A minibinder for 2-C-methyl-D-erythritol 4-phosphate cytidylyltransferase

A tryptophan stands out in this binding site, at the start of a short strand that runs through a histidine into an alanine-containing loop, with helices alongside. The site belongs to the target, 2-C-methyl-D-erythritol 4-phosphate cytidylyltransferase from Burkholderiales, an enzyme of isoprenoid precursor synthesis.

Target sequence: MAGALADSGVADDTWVLVHDAARPGLPAAALGRLIDACLADPVGGLLALPVADTVKGGHERVERTLDRNGLWLAQTPQMFRAGVLRDALTAASVSGAVVTDEASAIEAAGYAPLLVPGAMRNFKVTWPDDFELMEKWL

Starting binder, 69 residues: GAEMVERTARAMEELKLELIRAGKLPAKSVRIGPLRVPGGRPTIVLRAYLEEDDDEGFYVVIVRSPPPQ

Backbone model:
Amino acid sequence: MAGALADSGVADDTWVLVHDAARPGLPAAALGRLIDACLADPVGGLLALPVADTVKGGHERVERTLDRNGLWLAQTPQMFRAGVLRDALTAASVSGAVVTDEASAIEAAGYAPLLVPGAMRNFKVTWPDDFELMEKWL
Amino acid sequence: GAEMVERTARAMEELKLELIRAGKLPAKSVRIGPLRVPGGRPTIVLRAYLEEDDDEGFYVVIVRSPPPQ
């Protein structure tokens, strides 16, 4: 990501939306919500779903039922200023911080991204066999 | 692979058109072009502008998810 931003010549103040290719079902309303919210925010944000199901903590057996209030499942797009995003990803790489998405790099840089309501249709498609079959047919 | 990236990019193009028709984006707002990264993961960059003066705008970068850690 950071290298791609540098290669493109994108100005630091340009907004960048990073979207997972495995999420082809993003609805227009969810994208619109993200854009509207982030254009009004100094940091930016991501689509996310509030956790709806009971959350259990444990190893092989339940140790506790966790409070799901304030828990969210991260989605994409994630929308940030190009300069802040590039610097955050570079800093995380140098420090060896473990980041799982663009937002986690922004968080590691000391920012607090917006949580914007996403959509259930925006789920991640995880059909590795479908990729394998498609490659054989191509 | 590259096919899923292209499918998702086409879906994002259609969403852009829906937002234009709904009045949420200016009609002059989007240019689309691939960003070729030598030796990197396939990416597609969609550029959208917020104003008729196209110095301001945003980019959409489509990336392939890494495997779970």

Nothing here has been measured: the structures and the effects of each substitution are all computed predictions.

The starting binder engages the target through its first helix. Binder Met4, Val5 and Thr8 gather around target Ala21, with Thr8 hydrogen bonding to its backbone. Farther along, binder Met12, Leu15 and Leu19 cover a mostly hydrophobic patch formed by target His19, Leu26, Pro27, Ala28 and Leu31. Each round makes one or more substitutions in the parent sequence, meaning the best design so far, and is judged against it.

Round 1. K24Y and Q69F, both in binder loops, are together predicted to be damaging. Binder Lys24 only grazes target Asp36, and the binder's terminal Gln69 has no lasting contact. With aromatic rings replacing these polar side chains, the binder cannot be placed reliably, so contacts do not explain the decline. The parent sequence stays.

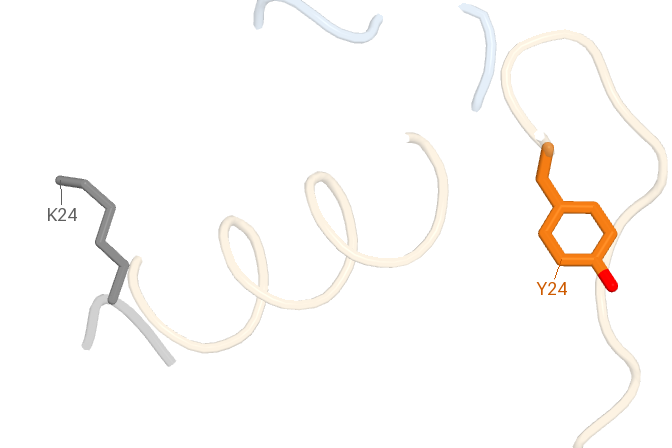
K24Y, with the old binder laid onto the new pose, the old side chain gray and the new one orange; target residues, blue in close-ups, are too distant to appear here. Dashes in these pictures mark polar contacts in a single prediction; the text counts only contacts that most of the models share.

Round 2. The pair L35I, in a loop, and V60I, in strand 4, is predicted to be tolerated. Binder Leu35 lies at the fringe of target Ala4 and Ser8, and binder Val60 just reaches target Leu17. Both substitutions preserve aliphatic character, which may be why little changes, although the variant's pose is uncertain. Neither is kept.

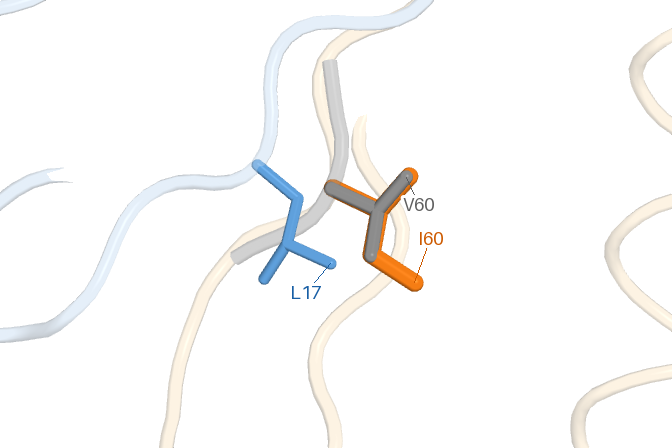
V60I beside target Leu17.

Round 3. With T8I in helix 1 and Y59W in strand 4, the design is predicted to bind worse and is set aside. Isoleucine lacks the hydroxyl with which binder Thr8 can bond to the backbone of target Ala21. Tryptophan enlarges a ring that only skims target Thr14, Trp15 and Leu17. Either could be responsible, and there is no dependable pose to distinguish them.

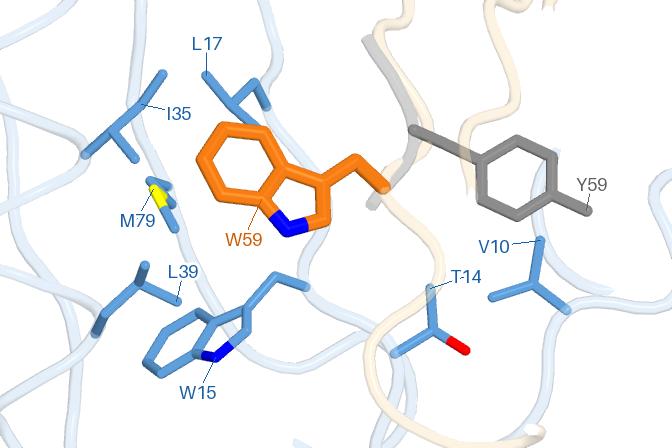
Y59W among target residues including Thr14, Trp15, Leu17, Ile35 and Leu39.

Round 4. V63L in strand 4 and S65E in the following loop leave predicted binding about the same. Binder Leu63 rests against target His19, which valine only brushed, while the faint contact at binder position 65 moves from target Asp20 to Ala21. The binder helix gains contacts with target Val125 and Pro24, but its Met12 leaves target Leu31. These shifts may cancel, and the parent sequence is retained.

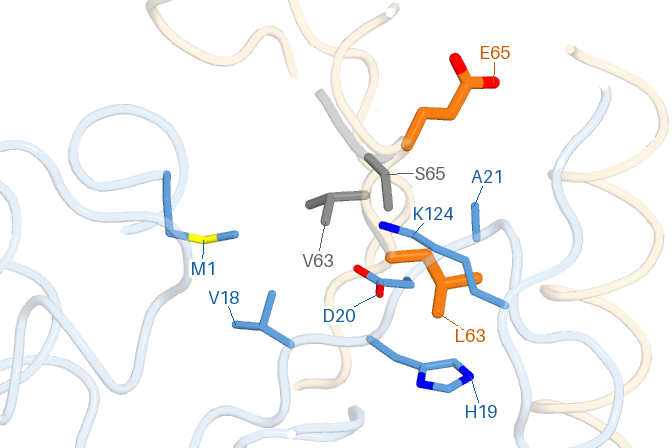
V63L and S65E near target His19, Asp20, Ala21 and Lys124.

Round 5. P38V in strand 2 and F58P in the loop before strand 4 are predicted to be strongly advantageous. Binder Pro38 has no stable partner, whereas Val38 settles against Gly3 and Ala4 in a target helix, where small residues plausibly let a branched side chain approach closely. Binder position 58 stays in marginal contact with target Thr14 and Trp15, and binder Ile62 gains a contact with target Ala4. The new packing suggests an explanation, but neither substitution is tested alone. Both enter the parent sequence.

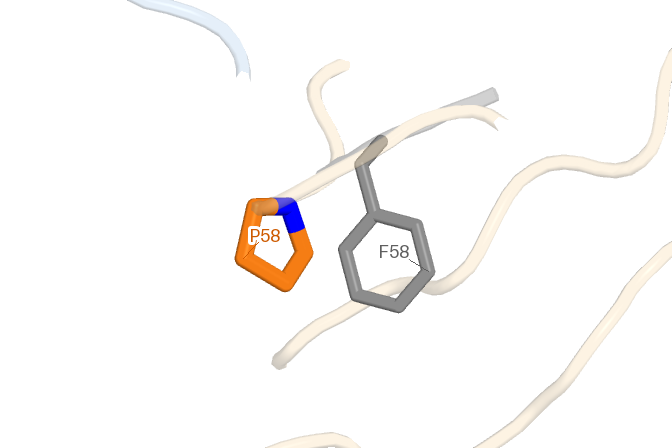
F58P, with the old binder laid onto the new pose and no target residue near enough to draw.

Round 6. R7Y and E18W, both in helix 1, are predicted to be severely damaging and are dropped. Binder Arg7 has no consistent contact at this stage, and binder Glu18 scarcely meets target Ala28. Exchanging charged residues for large aromatics might disturb how the helix sits, but the variant has no reliable pose, so the cause remains open.

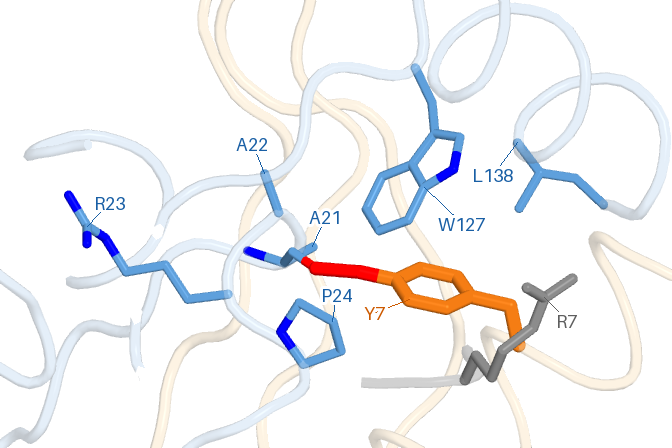
R7Y with target Ala21, Ala22, Arg23, Pro24, Trp127 and Leu138.

Round 7. G57P, in the loop leading into strand 4, gives a design predicted to bind better. Where glycine only approaches target Thr14, binder Pro57 makes a backbone hydrogen bond to it. Beyond the strand's other end, binder Pro66 now meets target Lys124. Proline restricts a backbone that glycine leaves flexible, and probably holds the loop in a shape suited to pairing. The substitution is carried forward.

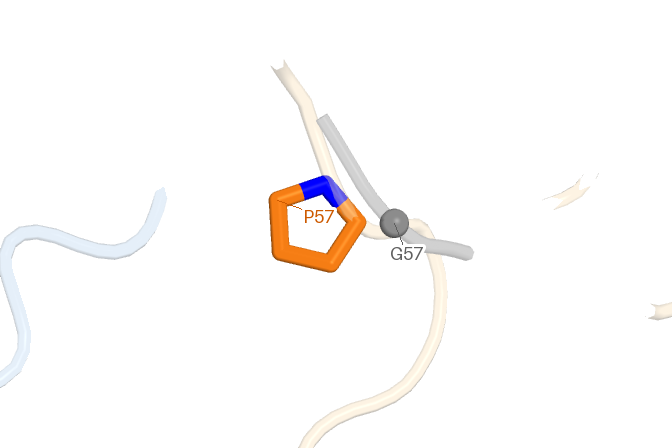
G57P, with no target residue near enough to draw.

Round 8. Combining K16L in helix 1 with R64D in strand 4 is predicted to be highly advantageous, and both join the parent sequence. Binder position 16 only grazes target Leu31, before and after. Binder Asp64 keeps the backbone hydrogen bonds to target His19 and Ala21 but gives up arginine's contact with target Met1. The binder also loses Met12's contact with target Leu26, Leu15's with target Pro27, and Arg36's salt bridge to target Asp7. These losses do not explain the gain. Reduced positive charge or a steadier binder fold might, though the credit cannot be divided.

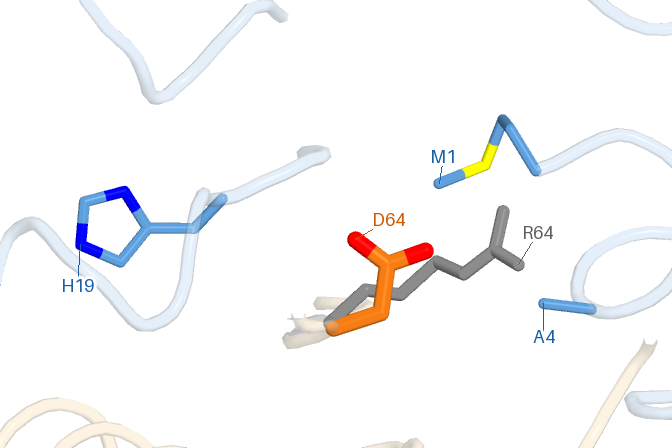
R64D with target Met1, Ala4 and His19.

Round 9. With V61W in the middle of strand 4, the binder is predicted to bind far worse, so valine stays. Both side chains lie against target Leu17. Binder Pro66 loses target Asp20, while binder Met12 and Arg36 recover their contacts with target Leu26 and Asp7. Such modest changes hardly account for the drop; a rigid indole may simply be too bulky for this space.

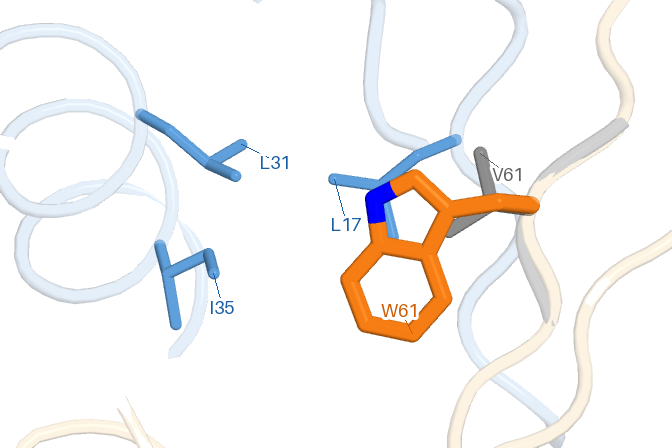
V61W with target Leu17, Leu31 and Ile35.

Round 10. L15M, in helix 1, is predicted to be tolerated. Methionine covers target Leu26, Ala28 and Leu31 just as leucine does, suggesting that this patch accepts a medium-sized hydrophobic side chain with or without a branch. The parent sequence keeps leucine.

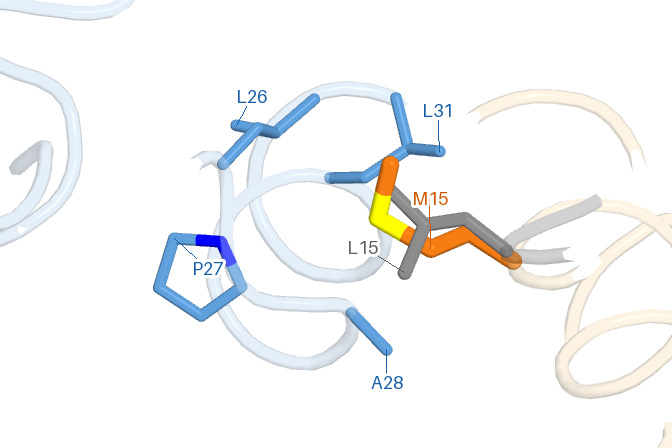
L15M with target Leu26, Pro27, Ala28 and Leu31.

Round 11. P58R and Y59M, at the entrance to strand 4, are predicted to be neutral together and are not adopted. Binder Met59 retains tyrosine's contact with target Trp15 and exchanges target Leu39 for Leu17 and Ile35. The backbone hydrogen bonds from binder positions 57 and 58 to target Thr14 and Trp15 disappear, as does binder Val60's contact with that threonine. New hydrophobic packing may offset the looser pairing.

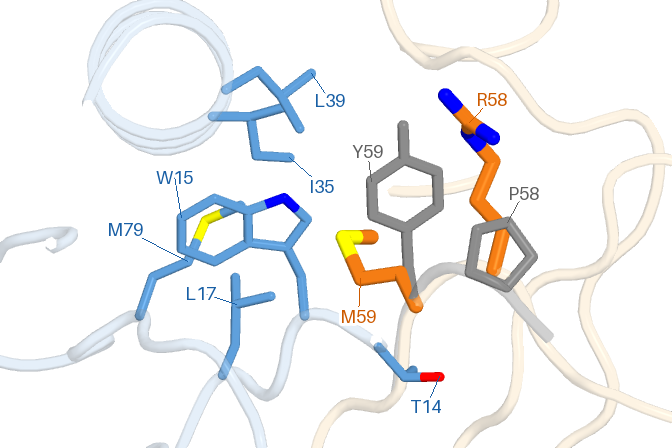
P58R and Y59M near target Thr14, Trp15, Leu17, Ile35 and Leu39.

Round 12. Swapping neighbours in strand 4, I62V and V63I, makes little difference to predicted binding. Binder Ile62 touches target Met1, Ala4, Leu5 and Val16; valine retains only the methionine contact, but the backbone bonds to target Leu17 and His19 persist. Binder position 63 meets target Ala21 either way. Pairing seems to matter more here than side-chain reach. The parent sequence is unchanged.

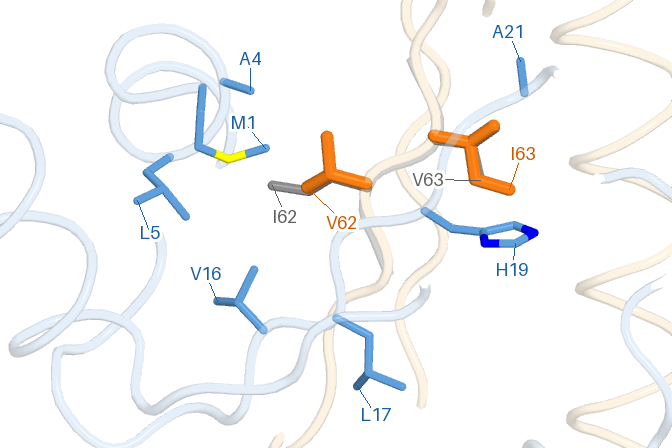
I62V and V63I with target Met1, Ala4, Leu5, Val16, Leu17, His19 and Ala21.

Round 13. R7L in helix 1, together with V61W in strand 4, is predicted to be very damaging. Binder Arg7 by now forms a salt bridge with target Glu135, which leucine trades for a glancing contact with target Pro24. Binder Trp61 again lies on target Leu17, and binder Thr8 and Met12 gain target Pro24 and Leu26 respectively. Because V61W alone fares far worse than the parent sequence, the cost of losing the salt bridge cannot be judged. Neither is kept.

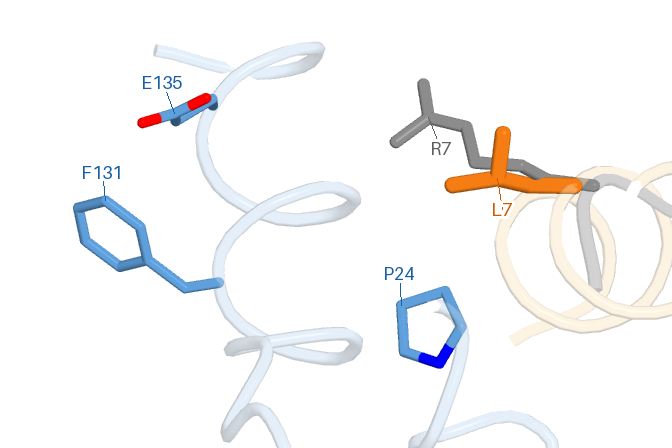
R7L with target Pro24, Phe131 and Glu135.

Round 14. The loop substitution K24M is predicted to be tolerated, and is not carried forward. Lysine hovers at the edge of target Ile35 and Asp36, whereas methionine lies against target Gly32. A glycine leaves helix surface open to a nonpolar chain, but this peripheral contact appears to add little.

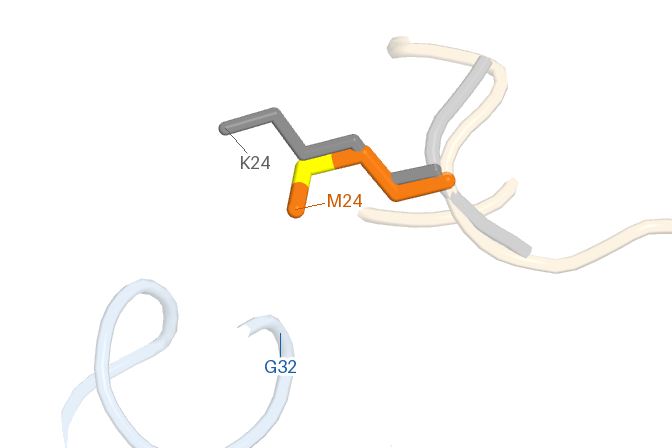
K24M beside target Gly32.

Round 15. P58V, just before strand 4, has no clear effect on predicted binding. The backbone hydrogen bond to target Trp15 survives, while binder Arg7 and Tyr59 gain contacts with target Phe131 and Met79 respectively. The proline ring thus seems dispensable at this position, although it remains in the parent sequence.

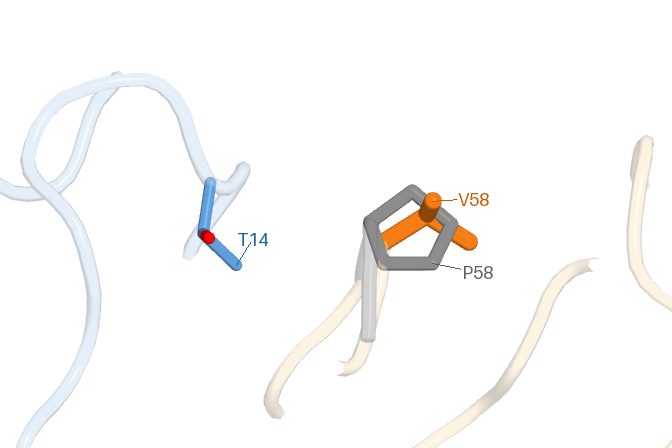
P58V beside target Thr14.

Round 16. The variant carrying L19Y in helix 1 is predicted to bind worse. Leucine sits against target Leu31 and Gly32; tyrosine keeps the glycine contact and hydrogen bonds to its backbone, but leaves Leu31. Binder Pro26 also loses target Leu39, despite added packing by binder Arg7 and Met12. The longer, polar side chain may shift the neighbouring loop, costing more than the new bond returns. Leucine stays.

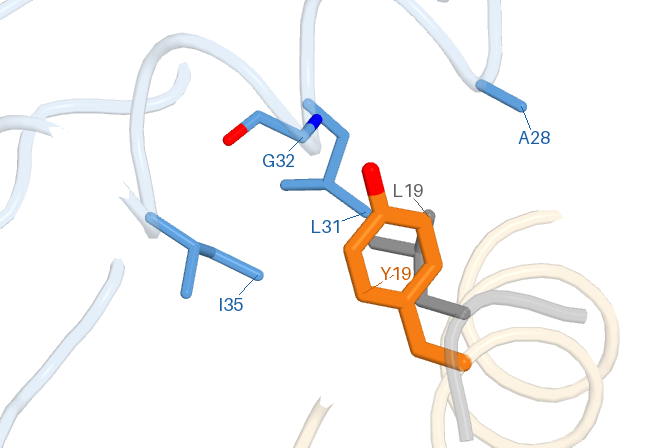
L19Y with target Ala28, Leu31, Gly32 and Ile35.

Round 17. M4I, near the start of helix 1, is predicted to be tolerated. Methionine reaches target Ala21, Ala22 and Phe131, while the shorter isoleucine holds only Ala21, and binder Pro66 loses target Asp20. Those outer contacts apparently contribute little. The parent sequence keeps methionine.

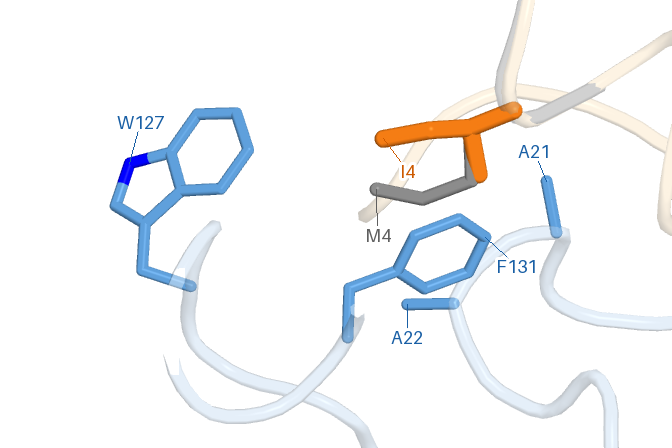
M4I with target Ala21, Ala22, Trp127 and Phe131.

Round 18. R47V in strand 3 and D64L in strand 4 are jointly predicted to be damaging. Binder Val47 loses arginine's hydrogen bond to the backbone of target Ser8. Binder Leu64 leans on target His19 but no longer pairs with its backbone or that of target Ala21. Binder Pro57, Pro58 and Tyr59 lose contacts with target Thr14 or Trp15, and binder Val61 now bonds to target Trp15 and Leu17, the partners of binder Val60 in the parent sequence. This looks like a slip in strand register, though neither substitution can be blamed alone. Both are discarded.

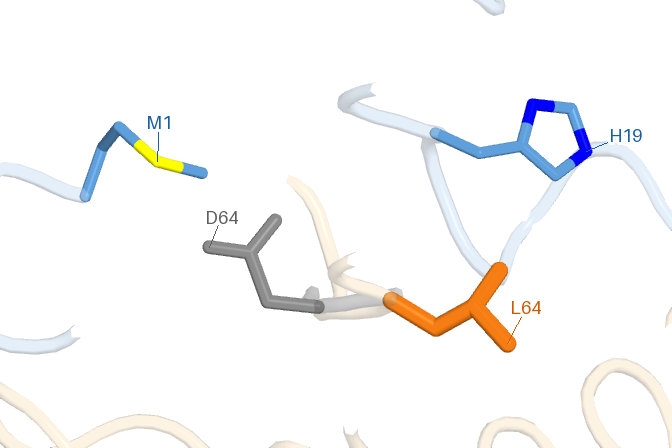
D64L with target Met1 and His19.

Round 19. V61M, in strand 4, is predicted to be tolerated. Methionine keeps the contact with target Leu17 and extends to target His19 and Leu31. Binder Thr8 and Met12 gain packing, and binder Arg36 regains its salt bridge to target Asp7, all without clear benefit. A flexible chain can presumably adapt to a space that tryptophan cannot. The parent sequence stands.

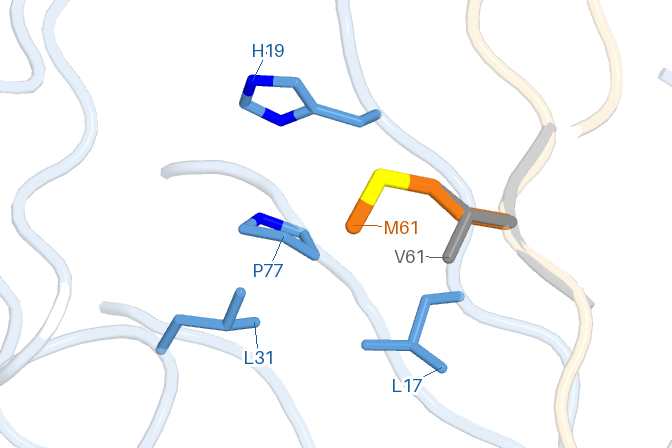
V61M with target Leu17, His19, Leu31 and Pro77.

The best of the series is the round 8 design, carrying K16L, P38V, G57P, F58P and R64D. It is predicted to bind far better than the start, and its interface is modelled with confidence.

Final binder sequence: GAEMVERTARAMEELLLELIRAGKLPAKSVRIGPLRVVGGRPTIVLRAYLEEDDDEPPYVVIVDSPPPQ

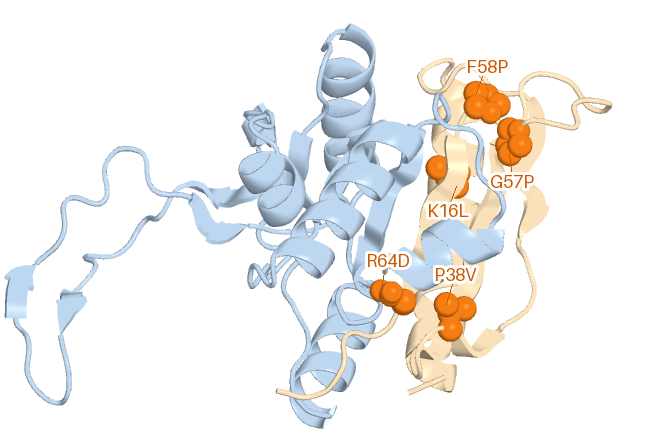
The whole final complex, with the target pale blue, the binder pale orange and side chains that differ from the start as orange spheres.

The predictions favor a binder that lays a strand along target residues Thr14 to Ala21. Binder Pro57, Pro58, Val60, Ile62 and Asp64 supply the backbone hydrogen bonds. Proline is preferred to glycine at binder position 57, whereas 58 also accepts valine. Modest aliphatic side chains suit binder positions 60 to 63, with valine or methionine at 61 against target Leu17, and binder Tyr59 covers target Trp15 and Leu39. Binder Val38, facing target Gly3 and Ala4, is favored along with Pro58, as is binder Asp64 along with Leu16, though each gain is known only for the pair.

On the binder helix, the models favor hydrophobic residues at positions 4, 12, 15 and 19, spanning target Ala21, His19 and the patch around target Leu31. The best design also retains polar links from binder Thr8 to target Ala21, binder Arg7 to target Glu135, and binder Arg47 to target Ser8, none tested in isolation. The predictions argue most clearly against tryptophan at binder position 61, and also against tyrosine at 19 and changes that shift the strand's register. Every variant that introduces an aromatic residue is predicted to bind worse, so compact or flexible side chains that leave the backbone pairing intact look the safer choice.